# Nanobody substitutions against a HAD family phosphatase

The target is a HAD family phosphatase from Nitrososphaera sp.

Target sequence: MMIFDLHGTLVSFEIDYDRLRKELGANFNSDFTRIMESISKLGENDRKAAFAMLDDFELNSLDTLKIKDHARNVLEKARKKDYIICLVTLQGKKPTSEIMKRLEISNKFDYVVTRDDVVPRLEQISRCLKKFNVLGQDTLVIGDKAHDYHSASTLQCKAYLVRREGGIPFMSLGELQEII

Starting nanobody, numbered sequentially along the chain: QVQLVESGGGPVEAGGSLRLSCAASGRTSSIYTMAWFRQAPGKEREFLSVLKWSDGSTSIADSVKGRFTMSRDPAKITVYLQMNGLKPEDTAVYYCAADFLRLQLNPRLASIYQDWGQGTQVTVSS

The two are predicted to dock like this:
Amino acid sequence: MMIFDLHGTLVSFEIDYDRLRKELGANFNSDFTRIMESISKLGENDRKAAFAMLDDFELNSLDTLKIKDHARNVLEKARKKDYIICLVTLQGKKPTSEIMKRLEISNKFDYVVTRDDVVPRLEQISRCLKKFNVLGQDTLVIGDKAHDYHSASTLQCKAYLVRREGGIPFMSLGELQEII
Amino acid sequence: QVQLVESGGGPVEAGGSLRLSCAASGRTSSIYTMAWFRQAPGKEREFLSVLKWSDGSTSIADSVKGRFTMSRDPAKITVYLQMNGLKPEDTAVYYCAADFLRLQLNPRLASIYQDWGQGTQVTVSS
């Protein structure tokens, strides 16, 4: 099984997070320096409203949407190898569906876990393992941030980051295409 | 985490033989593959051989086929590289590597291995 993160791993687009933090702070009278942590402290109705604001913000940011170099080839090669392919993302279900539709990659994934399903990356990866009854030893996780590696490692998955970050294992998508 | 310790390196005359050992410790029950690589001065790491832990099957690089043989001792959780007919061009640091991922990746690529030994020097004199 392979598990991919979306933003920063397979795709890129520009989000004005400073403007998003200001709008969230104004609407909920709170500090949103750490957006997902601050949202987790809201009551249920306010959390739903905050997720709706994030969905709109993410959808309106897709003018700069690009697929990363080698990402299509990696997904195609993984499917030819008959791997189970999952997507995990902190993006909302609506923006994730729109991204996948625009890039014509919706059919590359057997299972998609968004922030609307569960927020912690650990729980997102755990759901993928449970869904297909697959062990961490049979799972490769590809992300772009330290929490991707640490969450995967806690679940005994092998993991790489597509960007260099400290002493964490790095692998470009070009190299990943070669090891598959 | 798996710790790997190579041994059995040293000076040897051309045409001679050496047996390298790599002892694994730590989370050794998770080991799926073990491999030997070498690195000559100023060169990239070169694949030599790989062993699948489940059945002891091996694959060996064409450059050393017929001279080098990989084997294991499951009781000691140790792999060996038997090197015969040694040449001065075999002079390198020899590394052991291990991987736990059961997904079919290319085992000849050093980038798939996250657990490495510190290496053992082999010096072949003419």

All structures and binding effects here are computed estimates, and none has been tested by experiment.

## The middle of CDR3

Does L105F, in the binder's CDR3 loop, leave binding increased, decreased or unchanged? Decreased, by prediction. The substitution replaces leucine with a larger aromatic side chain. Neither the starting design nor the variant has a reliable modeled position on the target, so contacts cannot explain the loss. The starting design remains the incumbent, the best design so far.

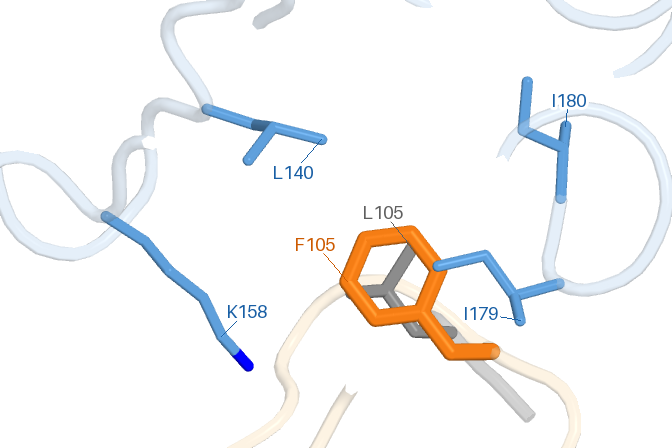
Binder substitution L105F, with the old side chain in gray, the new one in orange and target residues L140, K158, I179 and I180 in blue. Dashes in these pictures mark polar contacts in a single prediction; the text counts only contacts that most of the models share.

Is binding better after L105M, or not? It is predicted to be worse. Methionine keeps this binder position hydrophobic but is unbranched and more flexible. The binding geometry stays uncertain, leaving the cause open.

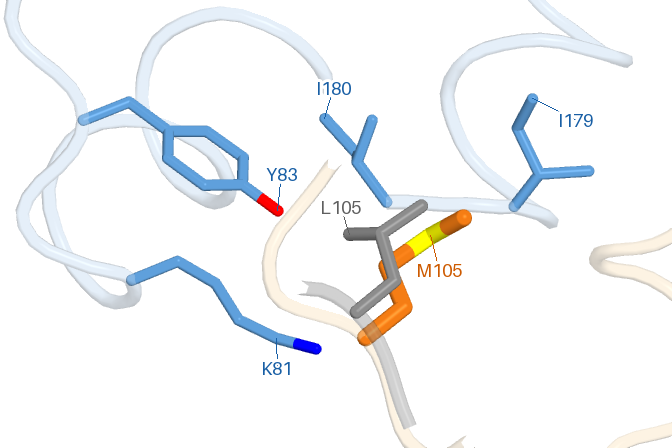
L105M with target K81, Y83, I179 and I180, the old binder laid onto the new pose.

What's the likely effect of Q104F? A predicted loss in binding. The neighboring binder position trades a polar amide for a hydrophobic ring, but there are no dependable contacts to compare. Q104 stays.

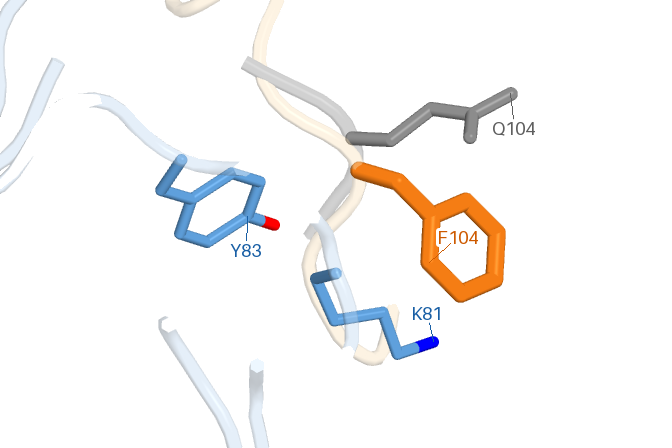
Q104F with target K81 and Y83.

Would R102A/L105Y hurt how this binder sticks to the target? Yes, it's predicted to hurt. CDR3 loses a positive charge and gains a bulky ring with a hydroxyl group. Its placement is still unresolved, and the loss cannot be assigned to either substitution alone.

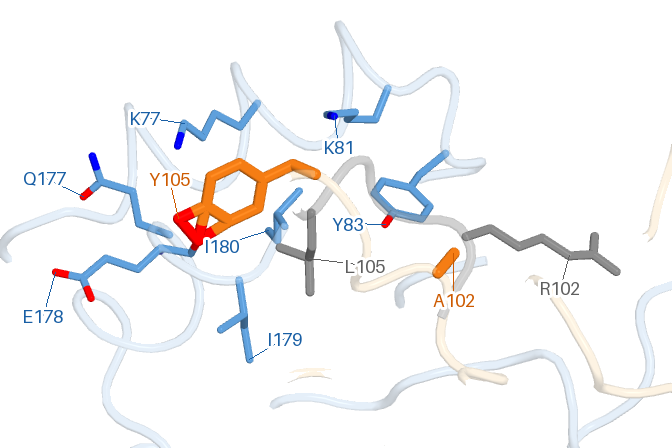
R102A/L105Y with target residues including K81, Y83, E178 and I179, the old binder laid onto the new pose.

True or false: the R102Q variant binds less tightly than the incumbent. True, according to the prediction. Glutamine keeps the binder position polar but removes its charge. The charge may matter, though no trustworthy complex is available here to show why.

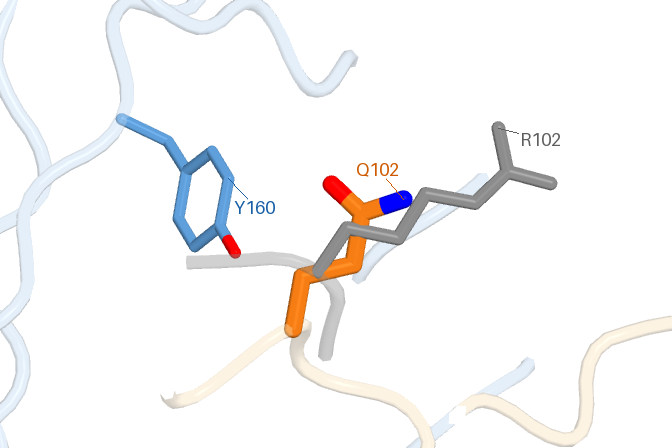
R102Q with target Y160, the old binder laid onto the new pose.

## The two ends of CDR3

True or false: D99Y makes the nanobody a weaker binder. True, its modeled binding weakens. A small acidic side chain at the start of CDR3 becomes a large aromatic one. Neither version settles clearly on the target, and the starting design remains the incumbent.

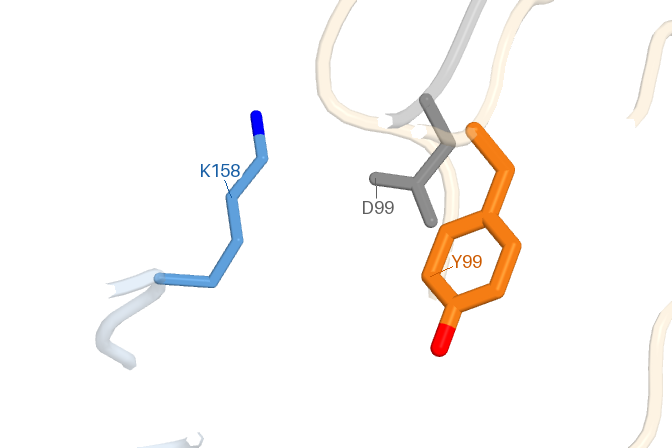
D99Y with target K158.

Does F100W/Q114F increase binding, decrease it or leave it unchanged? It increases predicted binding, and the nanobody now takes up a well-defined position. Binder W100 rests against target Q137 and K158, while binder F114 lies against target K158, Y160 and P169.

Aromatic rings plausibly suit this patch, since tyrosine, proline and the hydrocarbon stem of lysine all offer nonpolar surface. This variant alone cannot separate the two contributions. Both substitutions carry forward in the new incumbent.

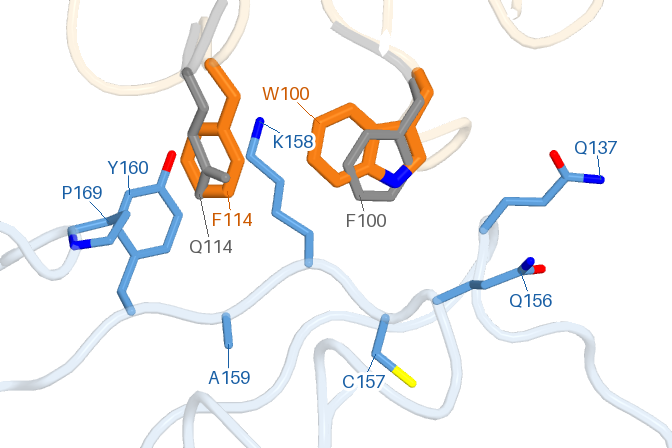
F100W/Q114F with target residues including Q137, K158, Y160 and P169.

## CDR3 along the target's loops, strand and terminal helix

Is binding better after R102L, or not? No, it is expected to be worse. In the incumbent, binder R102 forms a salt bridge with target D138, and its backbone hydrogen-bonds to that of target Q137. With leucine, the modeled complex becomes unreliable. Leucine cannot pair with an acidic side chain, so the missing charge is a plausible cause, consistent with the earlier R102Q result.

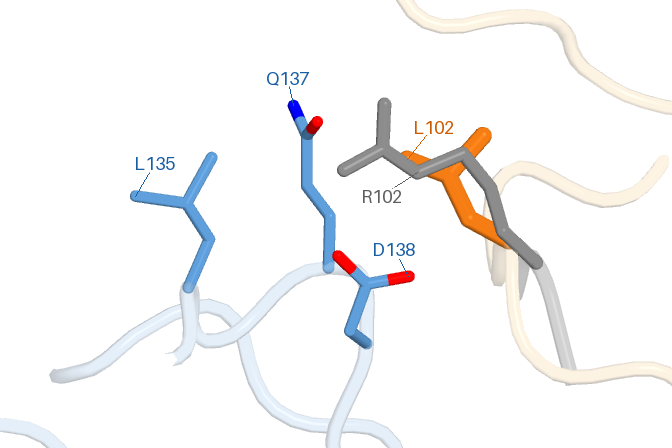
R102L with target L135, Q137 and D138.

What's the likely effect of S111G? Binding is predicted to fall. Binder S111 makes a backbone hydrogen bond to Y160, on a target strand, whereas the glycine variant has no clear placement. Glycine could make the same backbone bond, so the cost may come from added flexibility in the loop. S111 is kept.

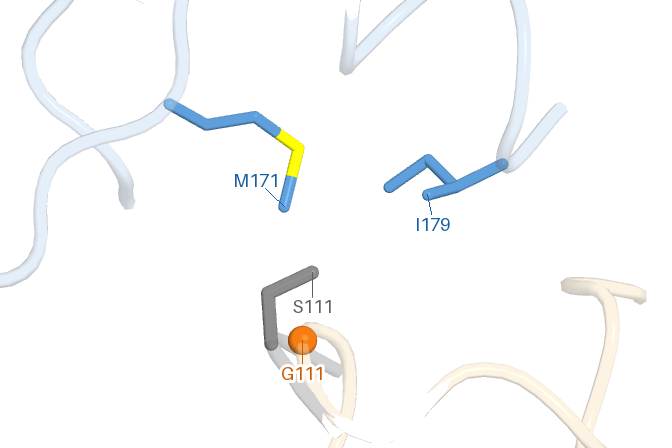
S111G with target M171 and I179.

Would N106R hurt the binder's hold on the target? Yes, it's predicted to hurt badly. Binder N106 sits against I179 in the target's terminal helix, and their backbones share a hydrogen bond. With arginine, the nanobody can no longer be placed with confidence. The long, charged side chain may be hard to accommodate where the chains approach so closely.

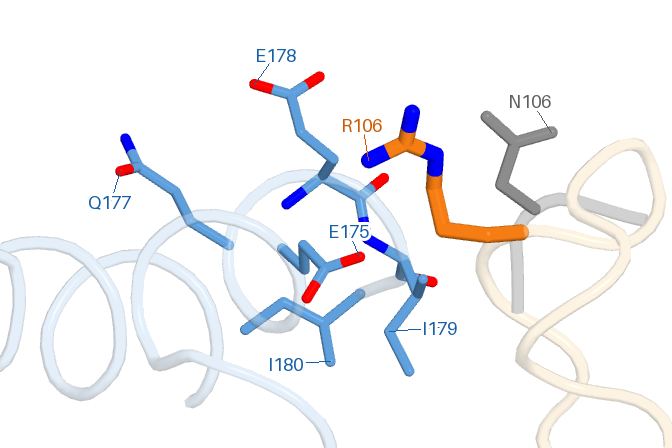
N106R with target E175, Q177, E178, I179 and I180, the variant laid onto the earlier design's pose.

True or false: the L109H variant binds less tightly than the incumbent. False; it is predicted to bind far more tightly. Like the leucine it replaces, binder H109 lies against target E178 and I179. Elsewhere, binder R102 gains a hydrogen bond to target Q137.

Histidine may suit this mixed surface by offering a flat face to isoleucine and a polar edge to glutamate. Its partners are unchanged, however, so the contacts only partly explain such a large gain. L109H joins the incumbent.

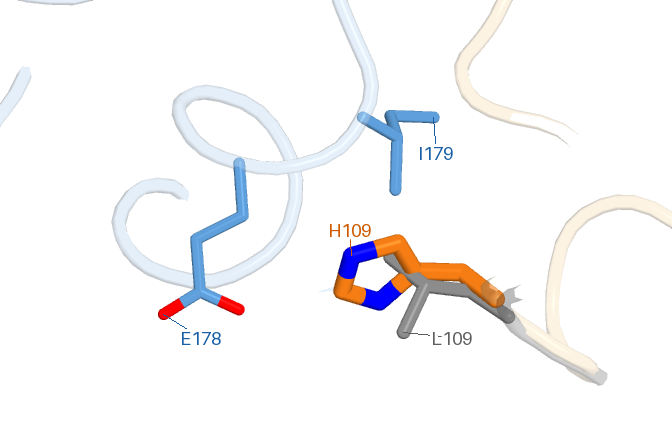
L109H with target E178 and I179.

True or false: L103E weakens the binder. True, it becomes much weaker in the model. Binder L103 rests against target Y83. Glutamate keeps that contact, adds a hydrogen bond to the backbone of target M1 and presses against target D138. Bringing like charges together, while giving up a hydrophobic side chain, probably costs more than the new bond repays. L103 stays.

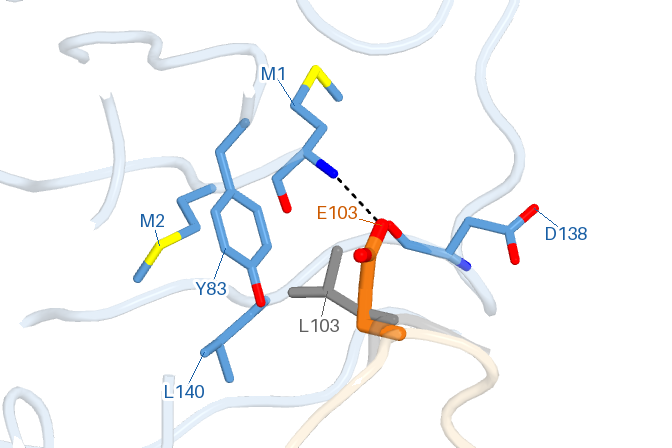
L103E with target M1, M2, Y83, D138 and L140.

## The surfaces around target Q137, K158 and I179

Is binding increased, decreased or unchanged by W100Y? Sharply decreased, by prediction. Binder W100 nestles against target Q137, Q156, C157 and K158, while tyrosine only grazes target Q137 and D138. Binder D99 loses its salt bridge to target K158, and binder R102 loses its hydrogen bonds to target Q137.

New contacts do appear: binder R102 forms a salt bridge with target D138, and binder L103 and Q104 make backbone hydrogen bonds to target Y83 and K81, respectively. This suggests that the loop shifts into a less favorable arrangement.

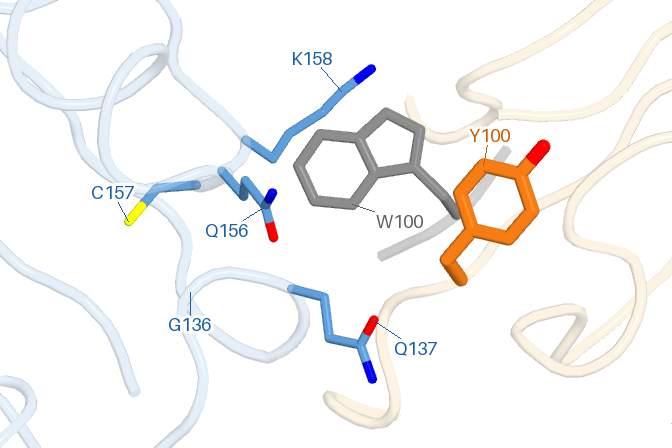
W100Y with target G136, Q137, Q156, C157 and K158.

Is binding better after W100F, or not? Not better; it is predicted to be about the same. Restoring the binder's original phenylalanine keeps the packing against target Q137, C157 and K158, though not Q156. The incumbent retains W100.

Since phenylalanine is tolerated, tyrosine's problem probably lies in its hydroxyl group. The result also suggests that Q114F supplies much of the gain from F100W/Q114F, although H109 is now present too.

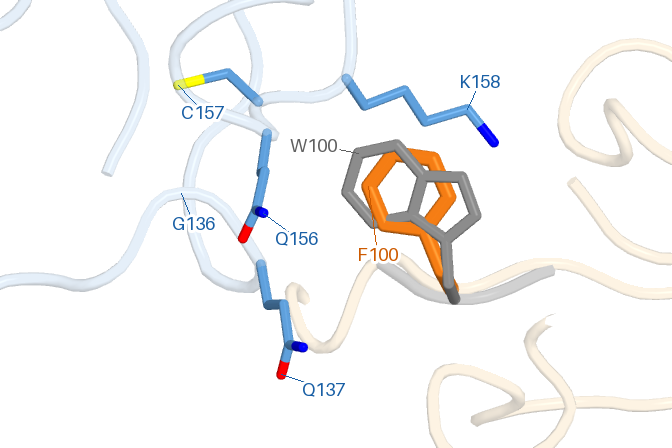
W100F with target G136, Q137, Q156, C157 and K158.

What's the likely effect of N106T? A loss in computed binding. Binder T106 preserves the packing and backbone hydrogen bond with target I179 and adds a hydrogen bond to the backbone of target E178. Binder L103 also gains contact with target L140.

These contacts do not explain the loss. As arginine also does worse, asparagine may support a local loop shape that neither replacement favors. N106 is kept.

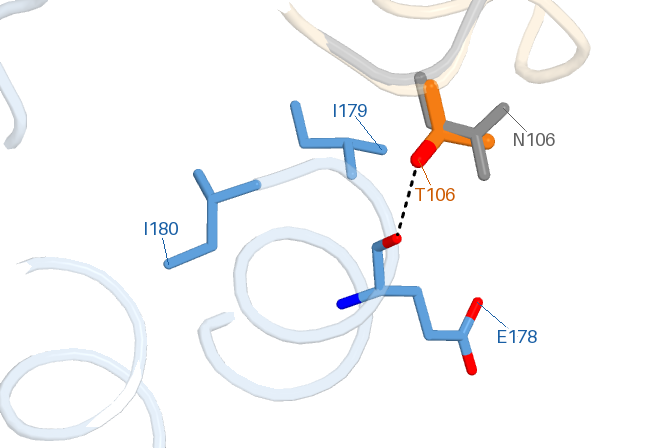
N106T with target E178, I179 and I180.

Would L101S hurt how this binder sticks? No, it's actually predicted to help. Binder L101 touches target D138, T139 and K158. The smaller serine keeps the K158 contact and forms a hydrogen bond to the backbone of target Q137.

Its neighbors adjust as well. Binder W100 exchanges packing against target Q156 for a hydrogen bond to that residue's backbone. Binder R102 gains a salt bridge with target D138, which binder L103 now also touches. Lost are a hydrogen bond from binder R102 to target Q137 and a backbone hydrogen bond from binder Q104 to target Y83. A small polar residue may let CDR3 fit this polar target loop more closely. L101S is carried forward.

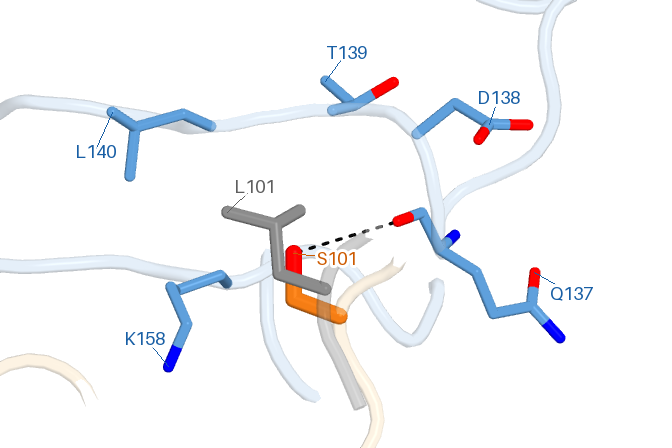
L101S with target Q137, D138, T139, L140 and K158.

## The whole interface

The best design overall is F100W/L101S/L109H/Q114F. It has a confidently modeled interface and is predicted to bind far better than the starting nanobody.

Final sequence: QVQLVESGGGPVEAGGSLRLSCAASGRTSSIYTMAWFRQAPGKEREFLSVLKWSDGSTSIADSVKGRFTMSRDPAKITVYLQMNGLKPEDTAVYYCAADWSRLQLNPRHASIYFDWGQGTQVTVSS

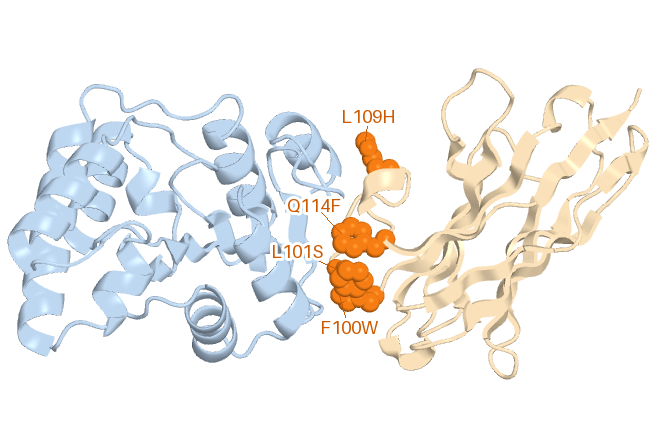
The final complex, with the target in pale blue, the binder in pale orange and the side chains that differ from the start as orange spheres.

The predictions favor a CDR3 that gathers around target K158. Binder D99 supplies the opposite charge, while W100, S101, L105 and F114 pack against the lysine and I112 adds a backbone hydrogen bond. Binder position 100 accepts tryptophan or phenylalanine, and an aromatic ring at 114 appears to suit target Y160 and P169.

Along target Q137 to L140, the favored binder residues are a small polar serine at 101, a positive arginine at 102 and a hydrophobic leucine at 103. At the target's terminal helix, they are asparagine at 106, histidine at 109 and serine at 111, which hydrogen-bonds to target E175 in the final model. Binder L105 and I112 provide hydrophobic cover for target I179.

In the binder, the predictions argue most strongly against tyrosine at 100, glutamate at 103 and arginine at 106. They also disfavor removing the charge at 102, tyrosine at 99, phenylalanine at 104, phenylalanine or methionine at 105, threonine at 106 and glycine at 111. Added hydrogen bonds accompany both gains and losses, so the predictions favor matching each side chain to its surroundings over simply adding contacts.